Engineer: This site asks a binder to cover a greasy patch of leucine and methionine on a helix while also satisfying the polar side chains and backbone groups around it. The target is a GNAT family N-acetyltransferase from the Asgard group, and the binder is a 71-residue helical minibinder.

Target sequence: MYLPDFLKEPWMKRITIRPTQTEEIPAILEIILETYKPITALLGRTPGALDETESSLKQRMDNNELYTVLFDQEVIGTFTISYNQAHQLMEVRRVAICSEKQNRGIGSYIMLSAEHLVRLMGEKRLMIETYEDHQQLMDFYLHRGYKVFKKRVNRGNVILLMEKSLWRED

Starting binder sequence: MKKSKKLEKKAKRIFNIAHEISKKYGSKEFEEIEKKVKRILKKLKNSKDKNKYFNRIIYYFFQLIRILALQ

Predicted starting complex, target first:
């Protein structure tokens, strides 16, 4: 019925999302490292995102898992979509937006786009993982209709596995 | 199912969505996207490098999402 407020902003026409191209990989890696490095300080351990390399991102690209977010043709972000074998769900990971573009609704637009793509591919549910102690990110997914379905503890940090049904548009 | 055949099936789904959107809303932008997806789908069917053309179709799918969101 209503468009979400972030989709009414004039800058939305300037955003492009598409499958990653090889020449974009160095910029994407830099954005991933910049986005996830502060999480190390929060948690006292290295997030898996910091193990990405140009080679590992190329492999994700070749597997149709890696996407680029552009603003006026400049790379500003990324995300991946892949199948999580352990939980038998499609999963969004590696969501990263350069610091200058954060808090403008781009994260919500990424998730909207990923949810539509995954639903188009015939999947009815989508999952993400987040840290319980990362309150803002947890609240972001809760407000988007994700619900916790599993918790695990890793070195004293609670990781929330959250899922959303794509079949219903609530 | 072979990976290339799965890509073709998915590309046909995207074209069908683009067609239905173009028919429902009728704007110049939707018609142009539908034409581009149709042309790329034909190339994908005849190509050994189906992944290249599939990625171009996904680009237009995200453009459809953006345009619908701005309506």
């Amino acid at each position: 019925m209503y468009l979400p407020d972030f989709l009414k902003e004039p800058w939305m026409k300037r955003i492009t999302i598409r499958p990653t191209q090889t020449e974009e990989i160095p910029a994407i890696l830099e954005i991933i490292l910049e986005t996830y490095k502060p999480i190390t300080a929060l948690l006292g351990r290295t997030p898996g995102a910091l193990d990405e390399t140009e080679s590992s991102l190329k492999q994700r690209m070749d597997n149709n898992e890696l996407y680029t977010v552009l603003f006026d043709q400049e790379v500003i972000g990324t995300f991946t979509i892949s199948y999580n074998q352990a939980h038998q769900l499609m999963e969004v990971r590696r969501v990263a937006i350069c610091s200058e573009k954060q808090n403008r609704g781009i994260g919500s637009y990424i998730m909207l786009s990923a949810e539509h793509l995954v639903r188009l591919m015939g999947e009815k549910r989508l999952m993400i993982e987040t840290y319980e102690d990362h309150q803002q990110l947890m609240d972001f997914y809760l407000h988007r209709g994700y619900k916790v379905f599993k918790k695990r503890v890793n070195r004293g940090n609670v990781i929330l596995l959250m899922e959303k049904s794509l079949w219903r548009e609530d | 199912m072979k990976k290339s055949k799965k890509l073709e099936k998915k590309a046909k789904r995207i074209f069908n969505i683009a067609h239905e959107i173009s028919k429902k809303y009728g704007s110049k932008e939707f018609e142009e996207i539908e034409k581009k997806v149709k042309r790329i789908l034909k190339k994908l069917k005849n190509s050994k490098d189906k992944n290249k053309y599939f990625n171009r179709i996904i680009y237009y799918f995200f453009q459809l999402i953006r345009i619908l969101a701005l309506q």

How do they meet?

Analyst: Every structure and outcome here is a model's prediction rather than a measurement. The binder's first helix lies against target Leu120 and Met121. Its third helix covers target His116 and Leu117 and reaches the strand running from Ile15 to Pro19.

Engineer: The first step changes binder isoleucine 14, which rests on target Leu120, to tyrosine. What happens?

Analyst: The substitution is predicted to be harmful, so the starting design remains the current lead. The tyrosine touches target Leu117 and Met121 instead, and binder Phe61 loses its contact with Leu117. The larger ring may crowd its neighbour.

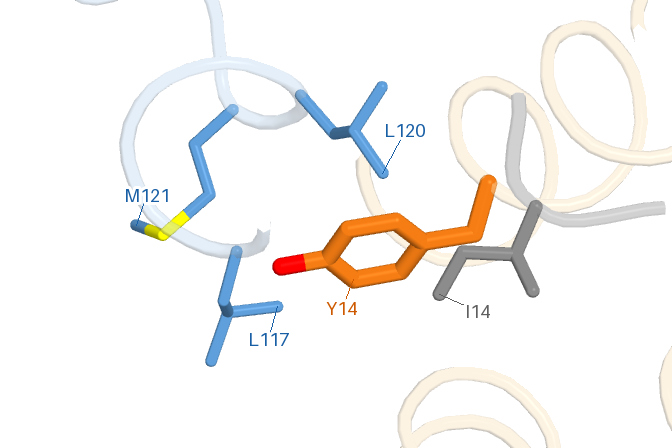
Isoleucine 14 (gray) to tyrosine (orange), with target Leu117, Leu120 and Met121 in blue. Dashes in these pictures mark polar contacts in a single prediction; the text counts only contacts that most of the models share.

Engineer: What about asparagine 16 to aspartate? The asparagine has no lasting contact with the target.

Analyst: That is predicted to be harmless but no improvement, and it is not kept. The aspartate also stays clear of the target, which probably explains the indifference, although binder Arg13 gains packing against target Leu120.

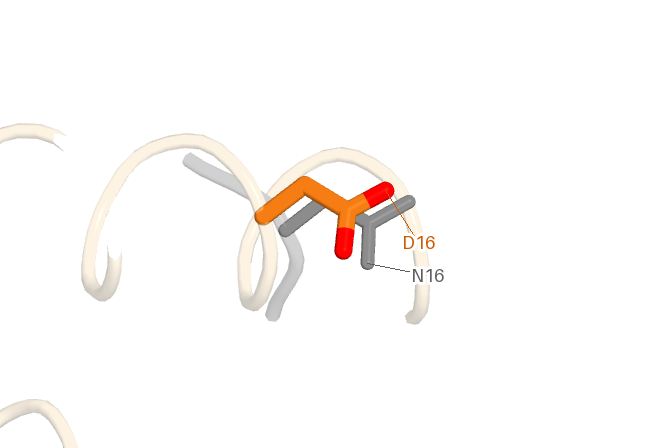
Asparagine 16 to aspartate, with no target residue near enough to draw.

Engineer: Binder Lys10 lies against target Met121. How does lysine 10 to tryptophan fare?

Analyst: It is predicted to be very helpful, and this design becomes the current lead. Trp10 still sits on Met121, and a broad ring plausibly covers methionine better than a flexible, charged chain. Elsewhere, binder Lys3 hydrogen-bonds to the backbone of target Asp62, and binder Arg13 and Ile65 gain packing on target Leu120 and Leu112, respectively. Binder Ile17 lets go of Leu120.

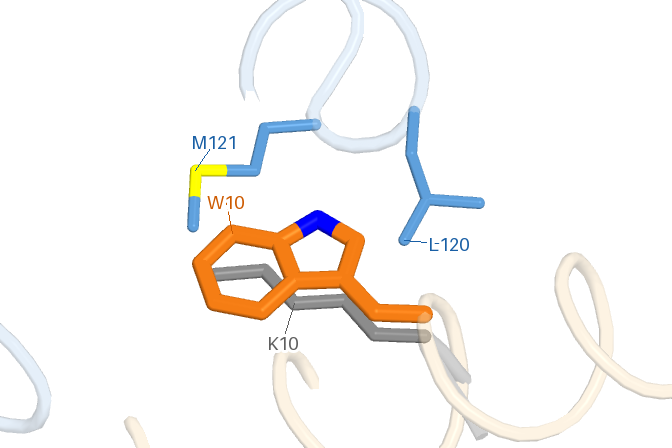
Lysine 10 to tryptophan, beside target Leu120 and Met121.

Engineer: Near the binder's end, Leu70 leans on target Lys13. What does leucine 70 to isoleucine do?

Analyst: This step is predicted to be neutral, so leucine stays. Isoleucine makes the same contact, suggesting that the position of the branch matters little here.

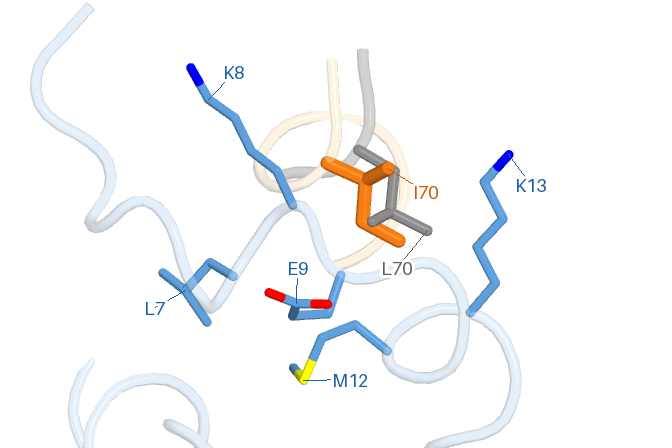
Leucine 70 to isoleucine, with target residues including Leu7, Met12 and Lys13.

Engineer: And tyrosine 59 to phenylalanine? The tyrosine lies across target Thr16 and Arg18.

Analyst: Removing the hydroxyl is predicted to be harmless, with no gain to carry forward. Phenylalanine touches both residues too, so the ring seems to do the work.

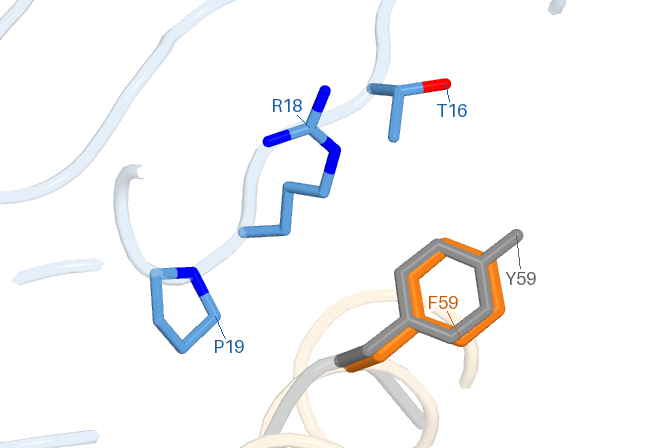
Tyrosine 59 to phenylalanine, near target Thr16, Arg18 and Pro19.

Engineer: Binder Arg66 hydrogen-bonds to target Thr16 and the backbone of Lys13 and Ile15, and rests against target Tyr109. What comes of arginine 66 to lysine?

Analyst: Lysine is predicted to be helpful and joins Trp10 in the current lead. It keeps both backbone bonds and the Tyr109 contact, gives up Thr16, and adds packing on Lys13. Its compact ammonium group may fit among the backbone carbonyls more comfortably than arginine's wide, flat tip.

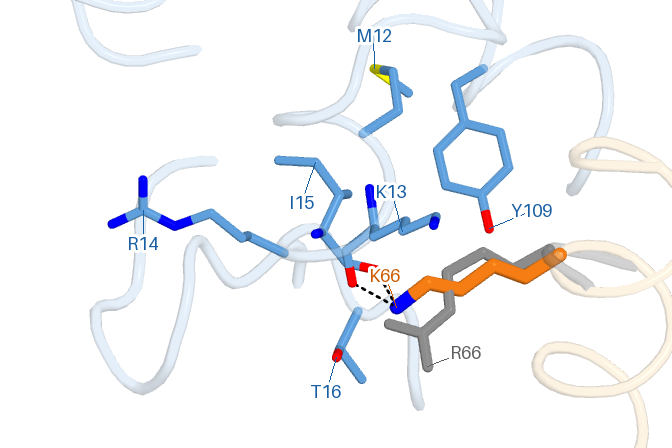
Arginine 66 to lysine, with target residues including Lys13, Ile15, Thr16 and Tyr109.

Engineer: Next is isoleucine 65 to phenylalanine. The isoleucine touches target Leu112 and His116.

Analyst: That is predicted to be very harmful, and it is dropped. The ring keeps those partners and adds target Tyr109 and Ser113, but binder Phe62 loses target Arg18 and binder Lys66 loses Tyr109. The extra bulk probably disturbs how the helix sits, so one residue gains contacts at its neighbours' expense.

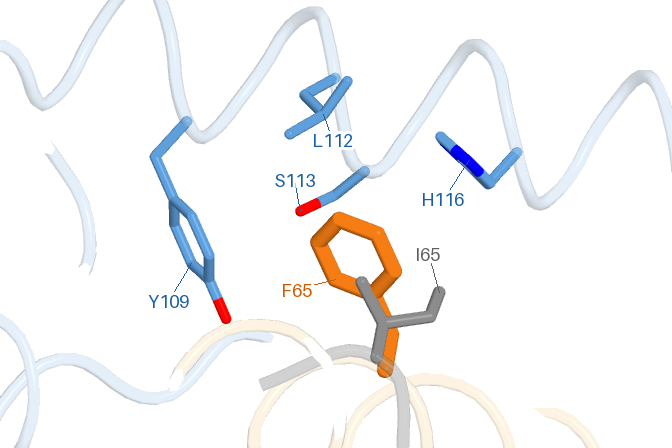
Isoleucine 65 to phenylalanine, among target Tyr109, Leu112, Ser113 and His116.

Engineer: Binder Arg13 lies against target Leu120 and hydrogen-bonds to its backbone. What about arginine 13 to tyrosine?

Analyst: Arginine stays, because the substitution is predicted to be harmful. Tyrosine keeps the packing but not the bond. Binder Trp10 picks up both interactions with Leu120, and binder Phe54 settles against target Asn64. However, binder Lys3, Ile14 and Asn51 lose their links to target Asp62, Leu120 and Asn64, respectively. The rearrangement apparently costs more than it returns.

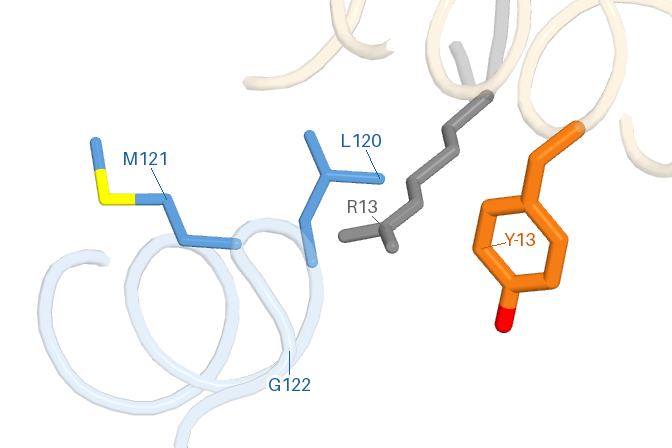
Arginine 13 to tyrosine, beside target Leu120, Met121 and Gly122.

Engineer: Binder Phe61 covers target His116, Leu117 and Leu120. How does phenylalanine 61 to methionine turn out?

Analyst: It is predicted to be severely harmful and is discarded. Methionine reaches both leucines but misses His116. Binder Ile17 replaces Ile14 against Leu120, while binder Ile65 loses target Leu112 and binder Lys66 loses target Tyr109. A rigid ring likely braces this region in a way that a flexible hydrophobic chain cannot.

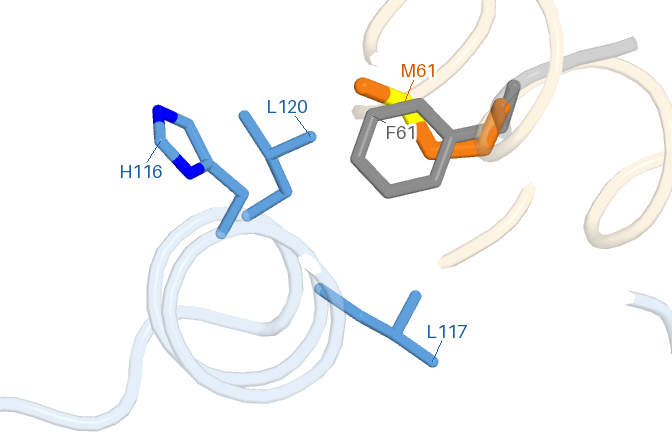
Phenylalanine 61 to methionine, with target His116, Leu117 and Leu120.

Engineer: Back to the leucine resting on target Lys13: what does leucine 70 to proline do?

Analyst: Proline is predicted to be harmful, leaving the current lead unchanged. It makes no stable target contact, though the backbone of binder Phe62 gains a hydrogen bond to target Tyr109. Lacking an amide hydrogen, proline may distort the end of the helix.

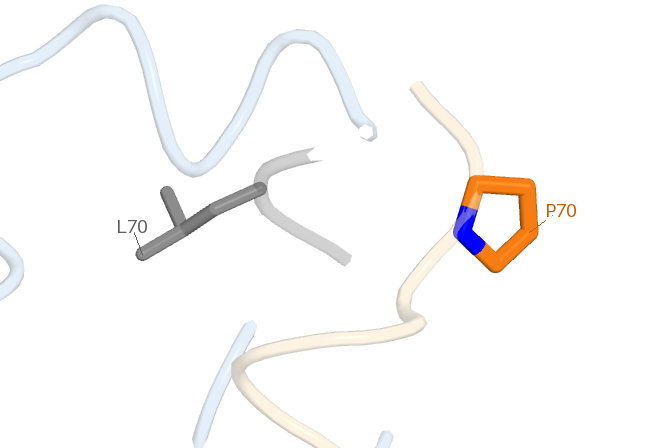
Leucine 70 to proline, with the old binder overlaid on the new pose and no target residue near enough to draw.

Engineer: Binder Asn55 sits against target Pro19. And asparagine 55 to serine?

Analyst: This one is predicted to be harmful and is not adopted. Serine still touches Pro19, and the bond from binder Phe62 to target Tyr109 appears again, but binder Lys3 loses its bond to target Asp62. The shorter side chain may fill the space less well, though the local contacts do not settle it.

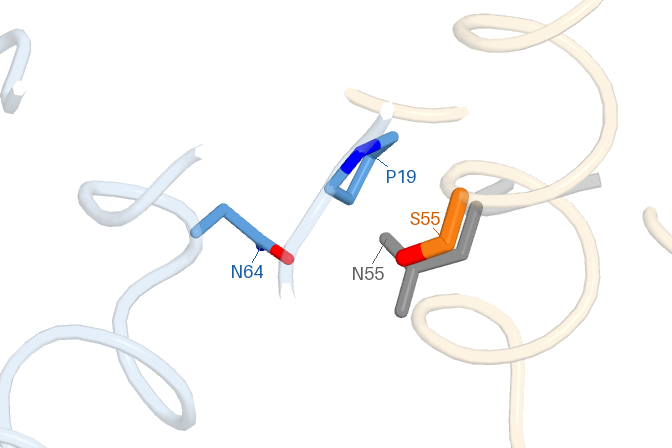
Asparagine 55 to serine, near target Pro19 and Asn64.

Engineer: Binder Leu68 has no regular partner on the target. What follows from leucine 68 to phenylalanine?

Analyst: The step is predicted to be harmless, without benefit, so leucine remains. The ring reaches target Met1 while binder Ala69 loses target Leu3, perhaps an even trade at the rim.

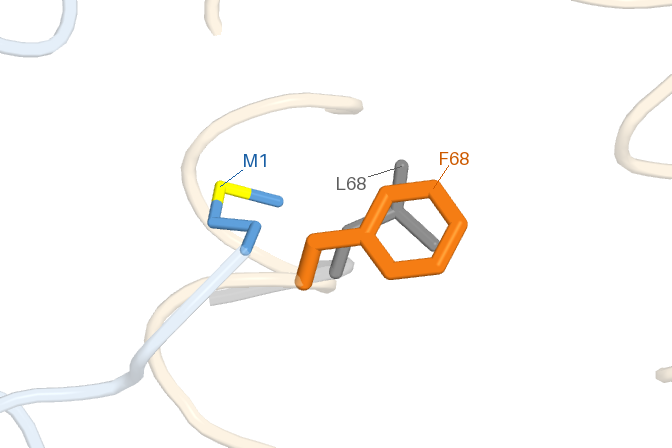
Leucine 68 to phenylalanine, beside target Met1.

Engineer: How about leucine 70 to glutamine, again replacing the side chain that meets target Lys13?

Analyst: Glutamine is predicted to be neutral and is not carried forward. It hydrogen-bonds to the backbone of target Leu7, and binder Ala69 shifts from target Leu3 to Leu7. New bonds also join binder Lys66 to the backbone of target Met12, and the backbone of binder Phe62 to target Tyr109. These polar contacts seem only to offset the lost packing, perhaps because water competes for them.

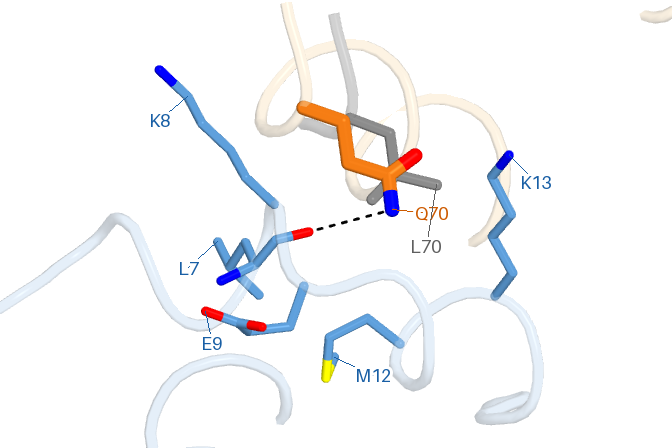
Leucine 70 to glutamine, with target residues including Leu7, Met12 and Lys13.

Engineer: Now take arginine 13 to serine. The arginine has its packing and backbone bond with target Leu120.

Analyst: Serine there is predicted to be harmful, so arginine is retained. It only grazes Leu120 and makes no bond to it. Together with the tyrosine result, this suggests that the position needs a long side chain able to place a hydrogen-bond donor at that backbone.

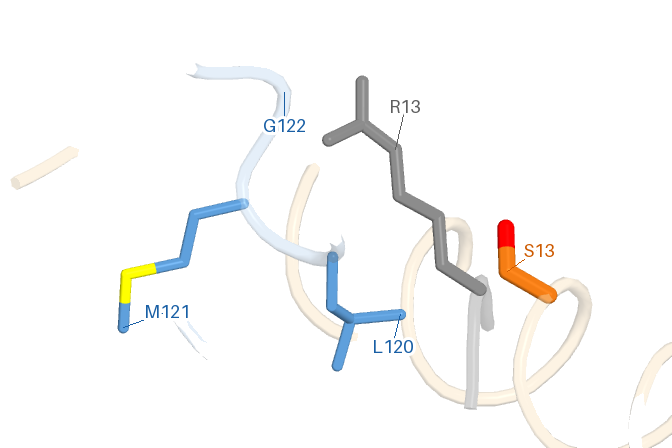
Arginine 13 to serine, near target Leu120, Met121 and Gly122.

Engineer: Binder Phe54 makes only glancing contact with target Asn64. What does phenylalanine 54 to methionine do?

Analyst: It is predicted to be very harmful, and the current lead stands. Methionine has no persistent target contact, binder Asn51 loses its hydrogen bond to Asn64, and binder Ile65 loses target Leu112. The ring may hold the third helix in position despite touching so little of the target.

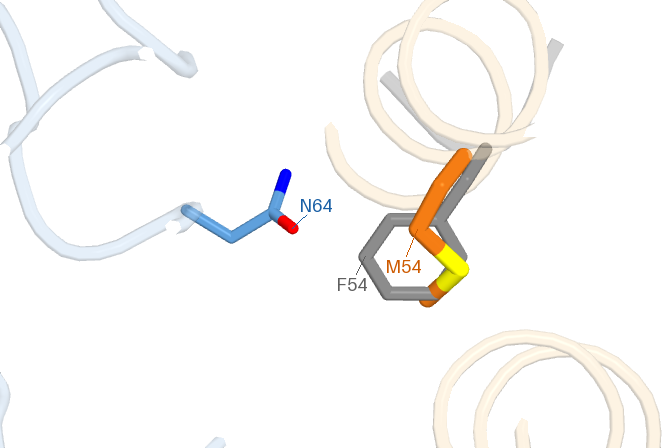
Phenylalanine 54 to methionine, beside target Asn64.

Engineer: And phenylalanine 54 to tyrosine, starting from the same light touch on target Asn64?

Analyst: That substitution is predicted to be helpful and enters the current lead. Tyrosine brushes target Asn64, Leu117 and Met121. It plausibly preserves the ring's support while reaching a little farther, although such faint contacts do not fully explain the gain.

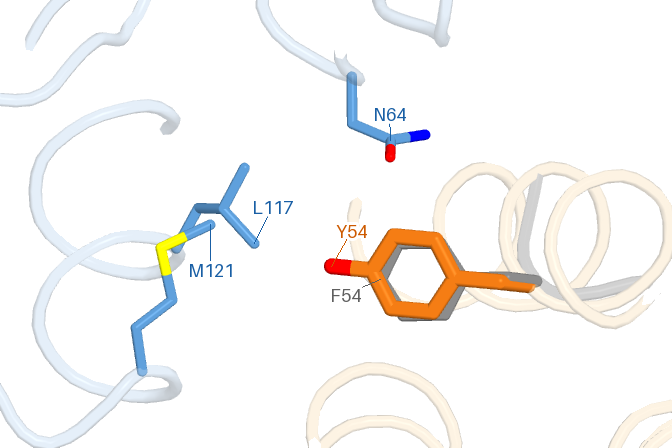
Phenylalanine 54 to tyrosine, with target Asn64, Leu117 and Met121.

Engineer: What about asparagine 55 to alanine, where the asparagine rests on target Pro19?

Analyst: Alanine is predicted to be harmful and is left out. It still touches Pro19. Binder Trp10 gains target Leu120, and binder Tyr54 presses against target Asn64 and hydrogen-bonds to target Tyr67. Yet binder Lys3 loses its bonds to target Asp62 and Asn64, and binder Ile65 loses target Leu112. As with serine, a smaller residue may let the binder shift away from its other contacts.

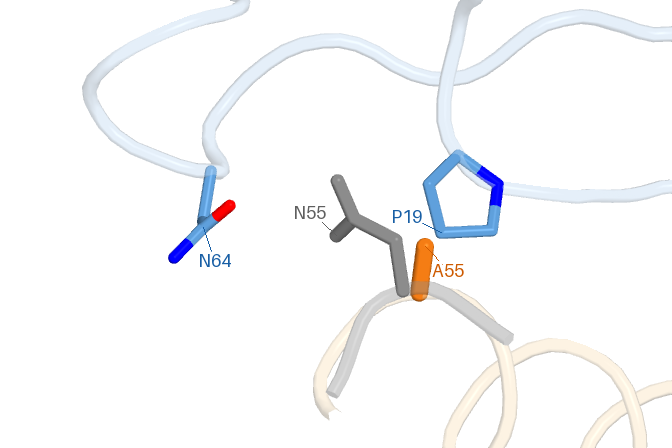
Asparagine 55 to alanine, near target Pro19 and Asn64.

Engineer: Which design comes out best overall?

Analyst: The one combining lysine 10 to tryptophan, arginine 66 to lysine and phenylalanine 54 to tyrosine. It is predicted to be far better than the start, and its interface is modelled with confidence.

Final binder sequence: MKKSKKLEKWAKRIFNIAHEISKKYGSKEFEEIEKKVKRILKKLKNSKDKNKYYNRIIYYFFQLIKILALQ

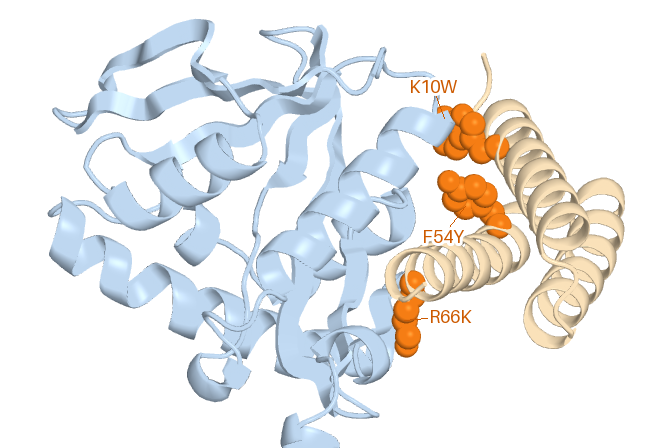
The whole final complex, with the target pale blue, the binder pale orange and the side chains that differ from the start as orange spheres.

Engineer: So what does this target want from a binder?

Analyst: The predictions favor a hydrophobic centre, with aromatic rings at binder position 10, over target Met121, and position 61, over target His116, Leu117 and Leu120. Position 65 suits the moderate size of isoleucine, and position 54 a supporting ring, preferably tyrosine. Binder Phe62 bridges the target's helix and strands, and binder Ile58 meets target Pro19, though neither is varied here.

Around that centre, they favor long donors that reach the target's backbone: arginine at binder position 13 and lysine at 66. Asparagine is preferred at 55, and binder Lys3 and Asn51, also unvaried, bond to the target around Asp62 and Asn64. Binder positions 16, 59, 68 and 70 tolerate some change without gain.

The predictions argue against bulky rings at binder positions 14 and 65, methionine in place of the rings at 54 and 61, tyrosine or serine at 13, smaller residues at 55, and proline at 70.